Researcher: This site on a glutaredoxin domain-containing protein mixes exposed hydrophobic side chains with arginines and acids. How does a minibinder cover the greasy parts without burying a charge that has no partner?

The target sequence is: MVKMSSTGISERGQRRGMRRMRTLSQVSEQLESAETDFLLFSQTICPYCTRAERTLDAHGLTYTEVNLDHHDGLREAVVAETKHRTVPVVFDLRGNEPVFVGGSDHLLEYL

The 90-residue binder starts as: QLEKRYEKNFNFLKEKGLLPGEGPSPGPGSLESKLNPKKVVEALKKDPKLIEELIKVEAESDPEYTEKDKEKEKEKVKEFVKYHREKLSQ

Predicted starting complex, target first:
């Protein structure tokens, strides 16, 4: 058997420690998977989600809608992480990291 | 004004028995005032026009409510029923 002392170049080890962080939050999972300009957490009956979506459409911005009625535990996670207790719960995804915007009224002011 | 719009929607849901049953009701628009799937499925059996009644309440509360908004809301309710009917059969 040959020894390995001369080339022990394993550049792959540097990734292993980071994966654990990405599976800890349901909210982060949704934010990371979206490929649109914005993401809205909504629910089936949401009077102001329609208004928020109209606002984004009027600015030519794309969005992903995540309906909290269809995900176990996500509603509670959103409240815990944002402290925002009404729908929509809006994030701006255009930058390097997600930005919590707030609700429908906050979005109107933000844009 | 926003509170009054939320109040109309909340009162409709409460009147139709679509919110969670016992315990303190959260305020209008709260993430905690979610639909009760069993009650929604049962209500649609009793009143097939329930979705149209909801649309009417939404249209009265929002002067910018369009046909696109109406169709989107109908699809959201259909998706809710489909998703939860499968869960309720377990």
């Amino acid at each position: 058997m040959v020894k390995m002392s001369s080339t022990g170049i394993s550049e792959r080890g540097q990734r292993r420690g980071m994966r654990r962080m990405r599976t800890l939050s349901q909210v982060s999972e949704q934010l990371e998977s979206a490929e649109t300009d914005f993401l809205l957490f909504s629910q089936t009956i949401c009077p102001y989600c329609t208004r928020a979506e109209r606002t984004l459409d009027a600015h030519g911005l794309t969005y992903t809608e995540v309906n909290l009625d269809h995900h176990d535990g996500l509603r509670e996670a959103v409240v815990a992480e944002t402290k925002h207790r009404t729908v929509p719960v809006v994030f701006d995804l255009r930058g390097n990291e997600p930005v919590f915007v707030g609700g429908s009224d906050h979005l109107l002011e933000y844009l | 004004q926003l509170e009054k719009r939320y109040e109309k929607n909340f009162n409709f849901l409460k009147e139709k028995g679509l919110l969670p049953g016992e315990g303190p009701s959260p305020g209008p628009g709260s993430l905690e005032s979610k639909l009760n799937p069993k009650k929604v499925v049962e209500a649609l059996k009793k009143d097939p026009k329930l979705i149209e009644e909801l649309i009417k309440v939404e249209a009265e509360s929002d002067p910018e409510y369009t046909e696109k908004d109406k169709e989107k809301e109908k699809e959201k309710v259909k998706e809710f029923v489909k998703y939860h009917r499968e869960k309720l059969s377990q």

Modeller: Every structure and effect here is computed, judged at the predicted interface rather than measured. Each candidate is compared with the template, the best design so far.

Researcher: If we make E32R and Y83E in the binder, do we lose predicted affinity?

Modeller: Yes, it falls sharply, and no reliable pose emerges. In the template, loop residue E32 forms a salt bridge with target R85, while Y83 in helix 4 rests against target H70 and hydrogen-bonds to its backbone. Arginine may repel R85, and glutamate removes the ring, so either substitution could be responsible.

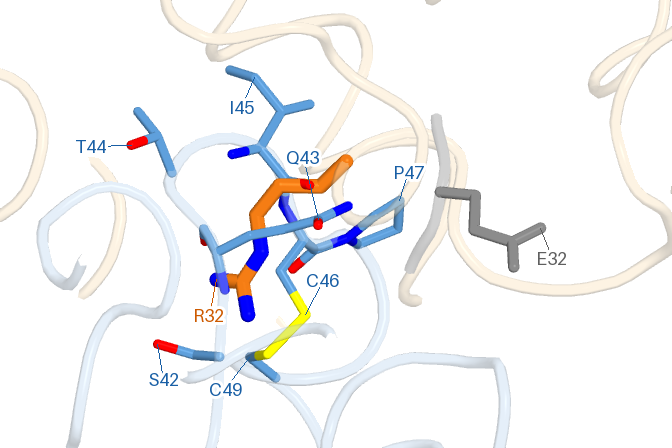
E32R near target Q43 to P47, with the old side chain gray, the new one orange and target residues blue. The close-ups each come from a single predicted structure, whose polar contacts are dashed; the text counts only contacts that most of the models share.

Researcher: Up, down or flat: predicted binding after V77E and F80Y?

Modeller: Far down, with the binder's placement uncertain. Both sit in helix 4, where V77 grazes target T44 and F80 lies against target T44 and D69. Adding a charge and a hydroxyl to this nonpolar face probably costs more in lost water than it repays.

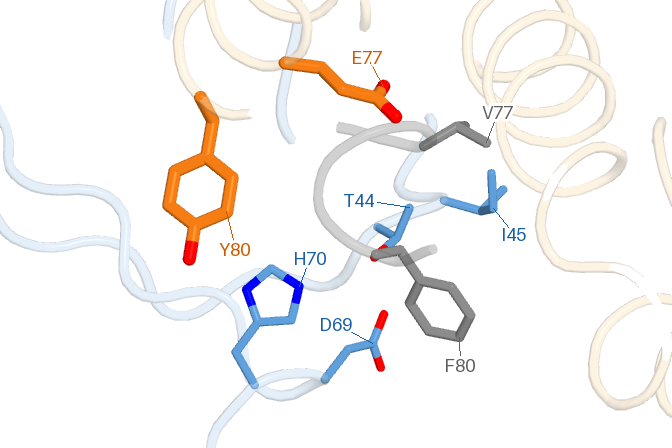
V77E and F80Y with target T44, I45, D69 and H70.

Researcher: What is the expected affinity change for L31Y with L35T?

Modeller: A decrease, with no dependable pose. Loop residue L31 nestles among target R75, R85, T86 and V87, its backbone hydrogen-bonding to the first two. L35 covers target T44 and I45. Tyrosine may be too bulky for the first spot, or threonine too small and polar for the second.

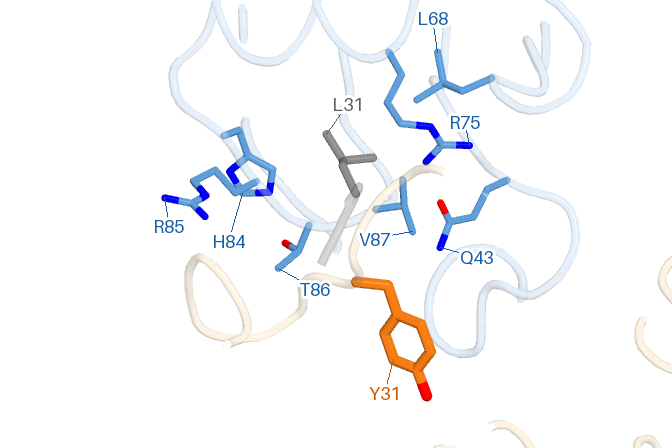
L31Y with target R75, R85, T86 and V87.

Researcher: With D62Y, D69N and V77T, do we lose predicted affinity?

Modeller: Yes, it falls, and the docking becomes uncertain. Binder D62, in a loop, and binder D69, in helix 4, both form salt bridges with target R54. Removing both charges plausibly weakens that pairing, though V77T also adds polarity beside target T44.

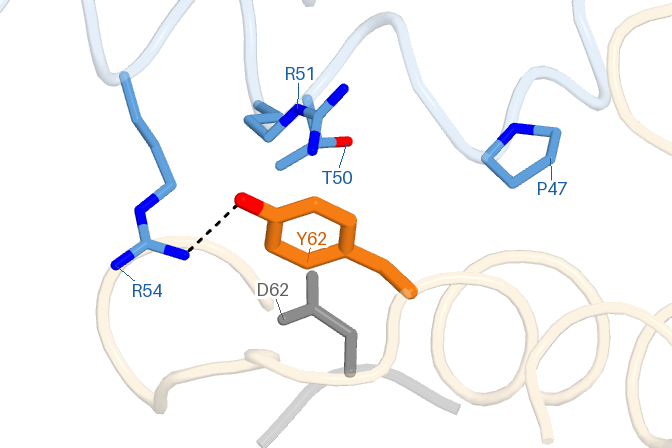
D62Y with target P47, T50, R51 and R54.

Researcher: Does modelled binding go up, down or stay flat after R5E and L13Q?

Modeller: Up, and this becomes the template. In helix 1, R5 sits near target R51, positive against positive. E5 has no consistent target contact, so any benefit probably comes from relieving repulsion. Q13 only brushes target I45, which L13 packs against. Elsewhere, binder D62 gains a salt bridge to target R51, and binder V57 and E58 settle on target P47. Neither substitution can take the credit alone.

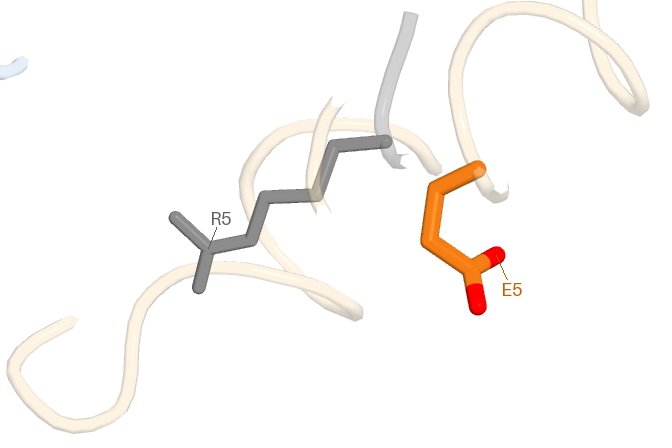
R5E, with no target residue close enough to be drawn.

Researcher: What affinity change is expected from L31S and K34P?

Modeller: A large decrease, leaving no trustworthy pose. Serine gives up most of the side chain that L31 fits between target R75 and V87. Proline removes K34's like charge beside target R75, but also its packing there, and may distort the loop.

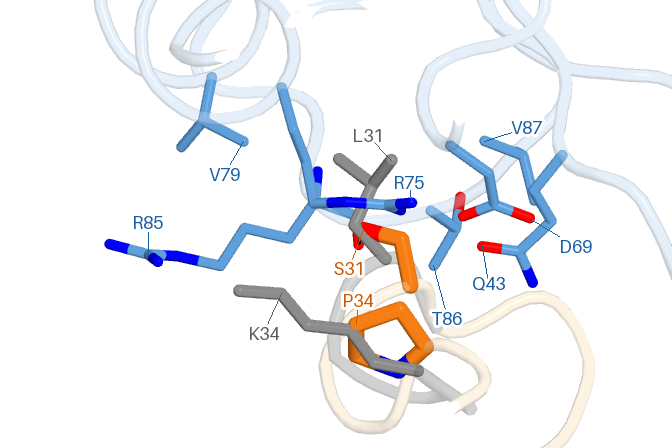
L31S and K34P with target R75, V79, R85 and V87.

Researcher: If we make Y6L, N9P and L31S, is predicted affinity lost?

Modeller: Yes, it falls. L6 gains packing on target Y48, but P9 loses N9's light touch on target I45 and may disturb helix 1. S31 merely skims target Q43, R75 and R85, without leucine's packing or the backbone hydrogen bonds. That suggests the side chain helps seat the loop's backbone.

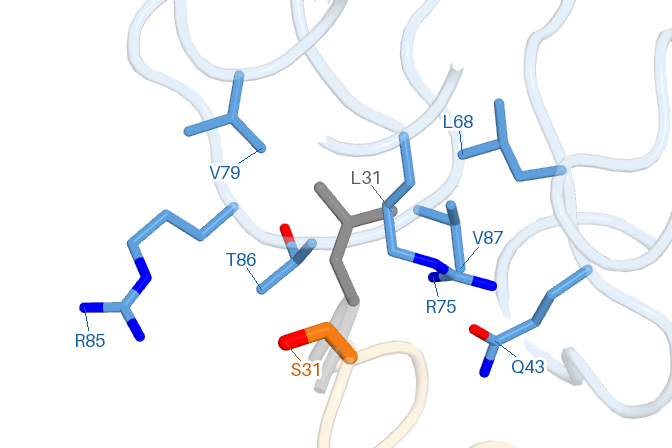
L31S with target Q43, R75, R85 and V87.

Researcher: Up, down or flat: predicted binding after L2Q, E58A and E73D?

Modeller: Down. In helix 1, L2 covers target P47 and Y48, whereas Q2 keeps only Y48. In helix 3, A58 still meets target P47 but cannot keep E58's salt bridge to target R51. D73 in helix 4 retains the hydrogen bond to target T50. Binder G29 and S30 also lose backbone hydrogen bonds to the target, so several losses may add up.

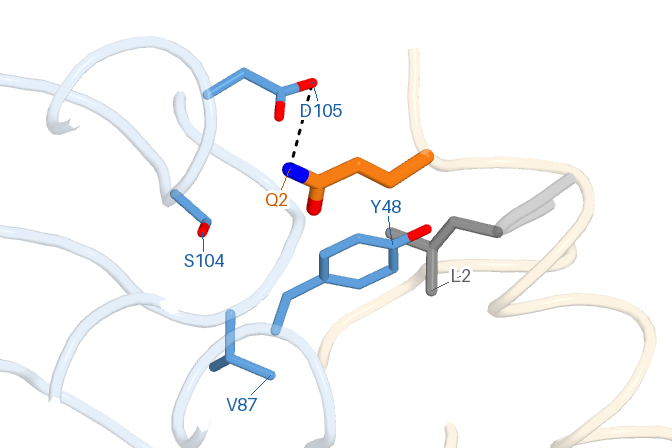
L2Q with target Y48, V87, S104 and D105.

Researcher: What is the expected affinity change for Y65F with F80L?

Modeller: A decrease. Binder loop position 65 stays at the fringe of target R54 with either ring. L80 keeps contact with target D69 and adds a backbone hydrogen bond to target H70, but leaves target T44. Binder D62 also loses its salt bridge to target R51, so the cost may be spread across the interface.

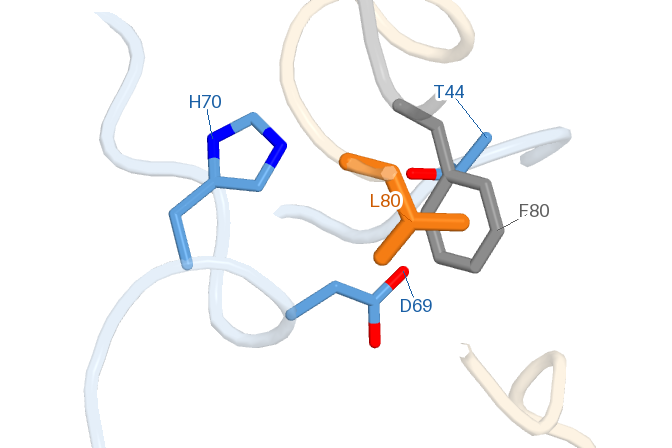
F80L with target T44, D69 and H70.

Researcher: Do L31E, L54K and E58N cost us predicted affinity?

Modeller: Yes, a great deal, and the pose is unresolved. Glutamate at 31 might seem suited to target R75 and R85, but leucine packs there, and a partly buried carboxylate is probably costly. Meanwhile, L54K in helix 3 puts a charge near target I45, and E58N removes the acid paired with target R51.

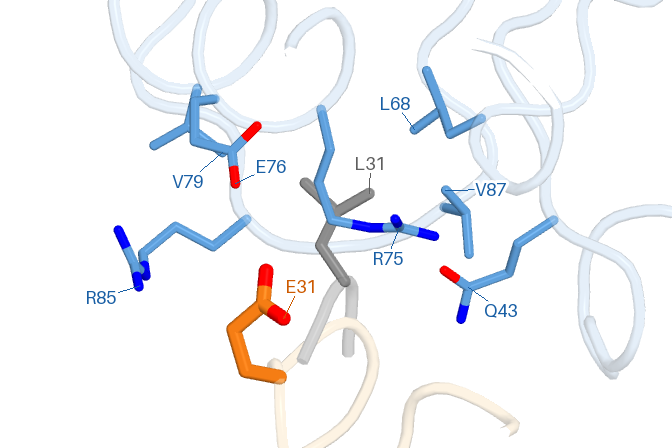
L31E with target L68, R75, V79, R85 and V87.

Researcher: Is modelled binding up, down or flat after D62N, F80Q and Y83K?

Modeller: Far down, with no credible placement. D62N removes the charge that bridges target R51 and R54. F80Q and Y83K replace the rings lying on target T44, D69 and H70 with flexible polar chains. Lost charge pairing and lost packing could both contribute.

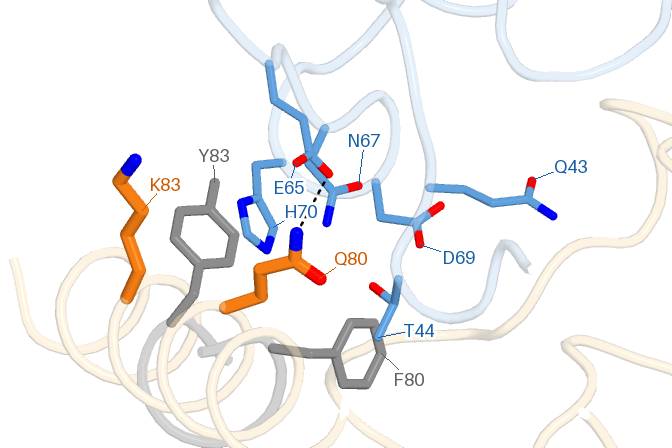
F80Q and Y83K with target T44, D69 and H70.

Researcher: What affinity change is expected for E32Y, F80M and Y83H?

Modeller: A large increase, making this the template. Y32 hydrogen-bonds to target R85 in place of the salt bridge. M80 stays against target D69 but leaves target T44. H83 keeps a ring on target H70 and trades the bond to its backbone for one to target D72. In helix 1, L2, E5 and N9 gain packing on target R51, P47 and I45, respectively. Since L80 also leaves T44 in a candidate that fares worse, that release is unlikely to explain the gain alone. No substitution is isolated here.

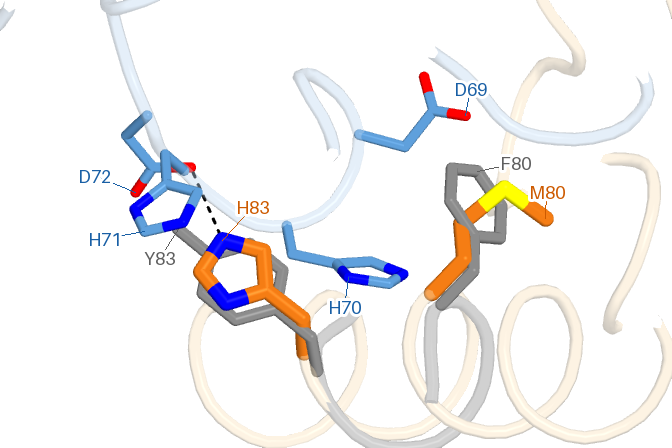
F80M and Y83H with target D69, H70, H71 and D72.

Researcher: If we now make L31S, K34P and H83Y, do we lose predicted affinity?

Modeller: Yes, heavily, and the binder has no convincing pose. L31 in this template packs against target R75, V79, R85 and V87, a space serine probably cannot fill. K34P again alters the loop beside target R75, and H83Y removes the histidine bonded to target D72.

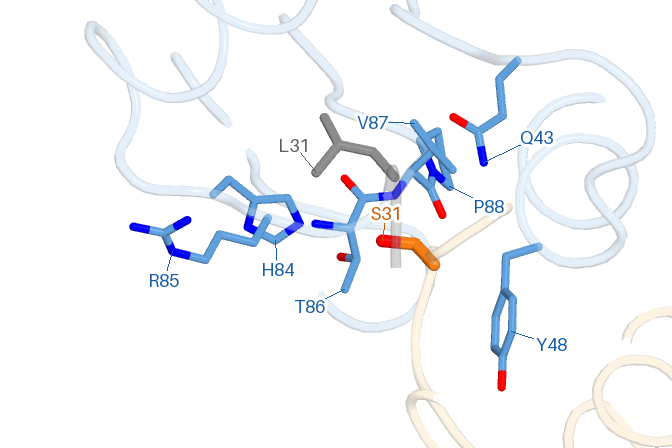
L31S with target Q43, R85, T86 and V87.

Researcher: Up, down or flat: predicted binding with just L31S and H83Y?

Modeller: Far down, again without a secure pose, so the loss does not require proline at 34. Tyrosine at 83 is compatible with earlier templates, which makes the missing leucine the likelier cause, though the histidine may matter too.

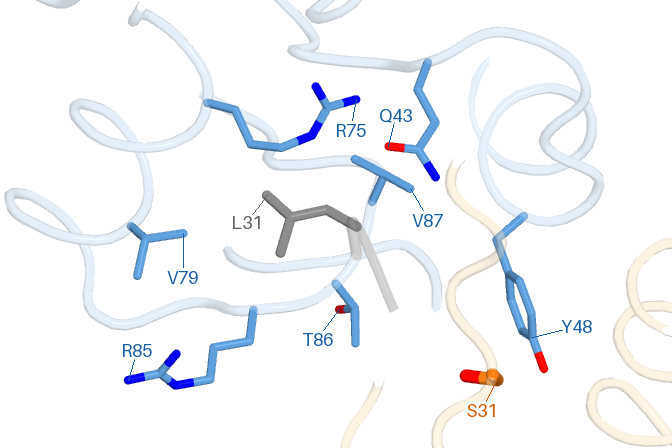
L31S with target R75, V79, R85 and V87.

Researcher: What is the expected affinity change for Y32E with E58L?

Modeller: A large decrease. Y32's hydrogen bond to target R85 disappears, and E32 finds no lasting partner, despite its salt bridge in earlier templates. L58 packs on target I45, as E58 does. Binder L31 loses target V79, and binder N9 loses target I45. Tyrosine may help position the loop, but E58L cannot be excluded.

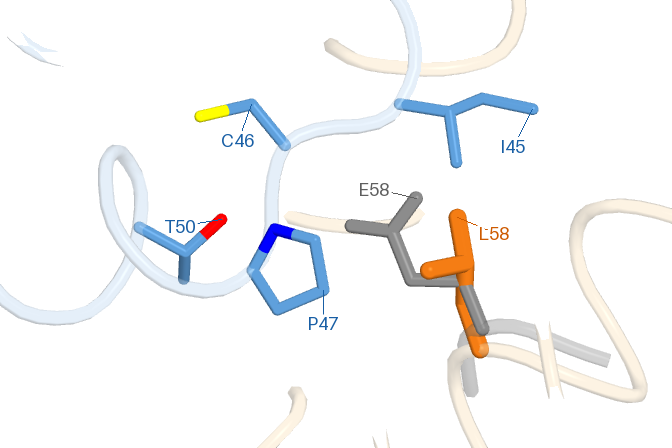
E58L with target I45, C46, P47 and T50.

Researcher: With Y32I and E79H, do we lose predicted affinity?

Modeller: Yes, it drops steeply. I32 packs on target R85 and T86 but lacks tyrosine's hydrogen bond. H79 in helix 4 keeps its packing on target H70 and adds a hydrogen bond. However, binder G29, S30 and L31 lose backbone hydrogen bonds to target V87, Q43 and R75, respectively. The new contacts apparently cannot make up for a loosened loop.

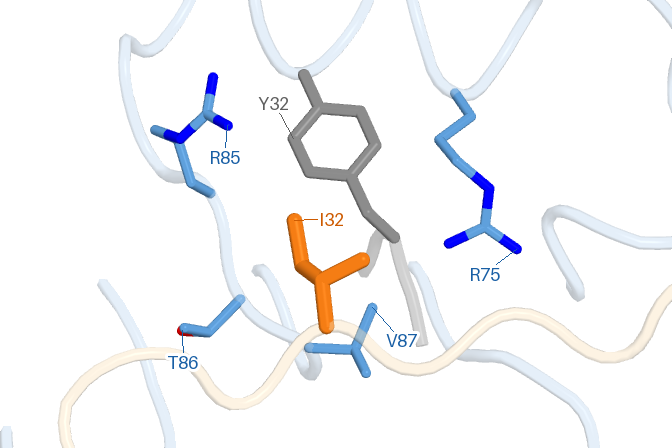
Y32I with target R75, R85, T86 and V87.

Researcher: Up, down or flat: modelled binding after Q1E and V77E?

Modeller: Far down, with the pose in doubt. Q1, at the binder's tip, has no regular target contact, while V77 now packs against target T44. Both candidates carrying V77E fare much worse, which suggests that spot resists a charge.

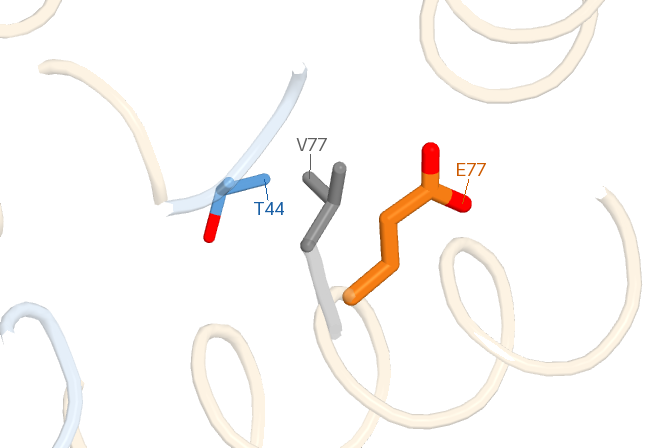
V77E with target T44.

Researcher: Which design comes out best overall?

Modeller: The one carrying R5E, L13Q, E32Y, F80M and Y83H. Its interface is confidently predicted, and its computed binding is far better than the starting design's.

Its sequence is: QLEKEYEKNFNFQKEKGLLPGEGPSPGPGSLYSKLNPKKVVEALKKDPKLIEELIKVEAESDPEYTEKDKEKEKEKVKEMVKHHREKLSQ

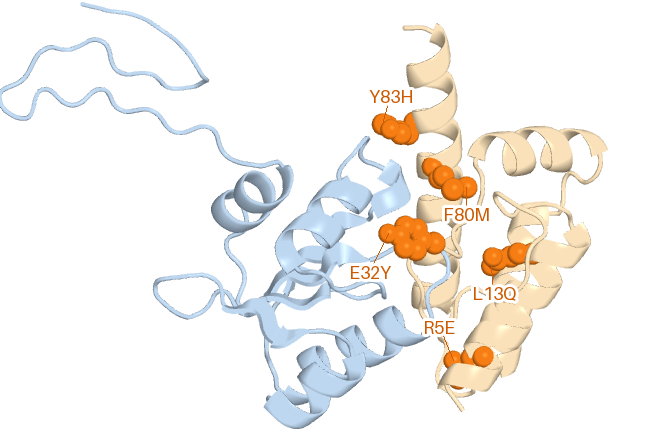
The whole final complex, with the target pale blue, the binder pale orange and side chains that differ from the start as orange spheres.

Researcher: So what does this target want from a binder?

Modeller: The predictions favor a loop whose backbone, at binder positions 29 to 31, hydrogen-bonds to target V87, Q43, R75 and R85. Leucine suits position 31, with tyrosine at 32 bonding to target R85. They favor nonpolar cover from binder L2 on target P47 and Y48, binder L35 and V77 on target T44, and binder L54 on target I45.

Around that, they favor acids at binder 62, 64 and 69 facing target R54, and lysines at binder 72, 76 and 87 facing target E53, E65 and D72. Methionine at binder 80 and histidine at 83 suit target D69, H70 and D72.

Although every inference comes from combined substitutions, the predictions argue against serine, glutamate or tyrosine at binder 31, a negative charge at 77, a positive charge facing target R51, and any new contact bought at the cost of the loop's backbone hydrogen bonds.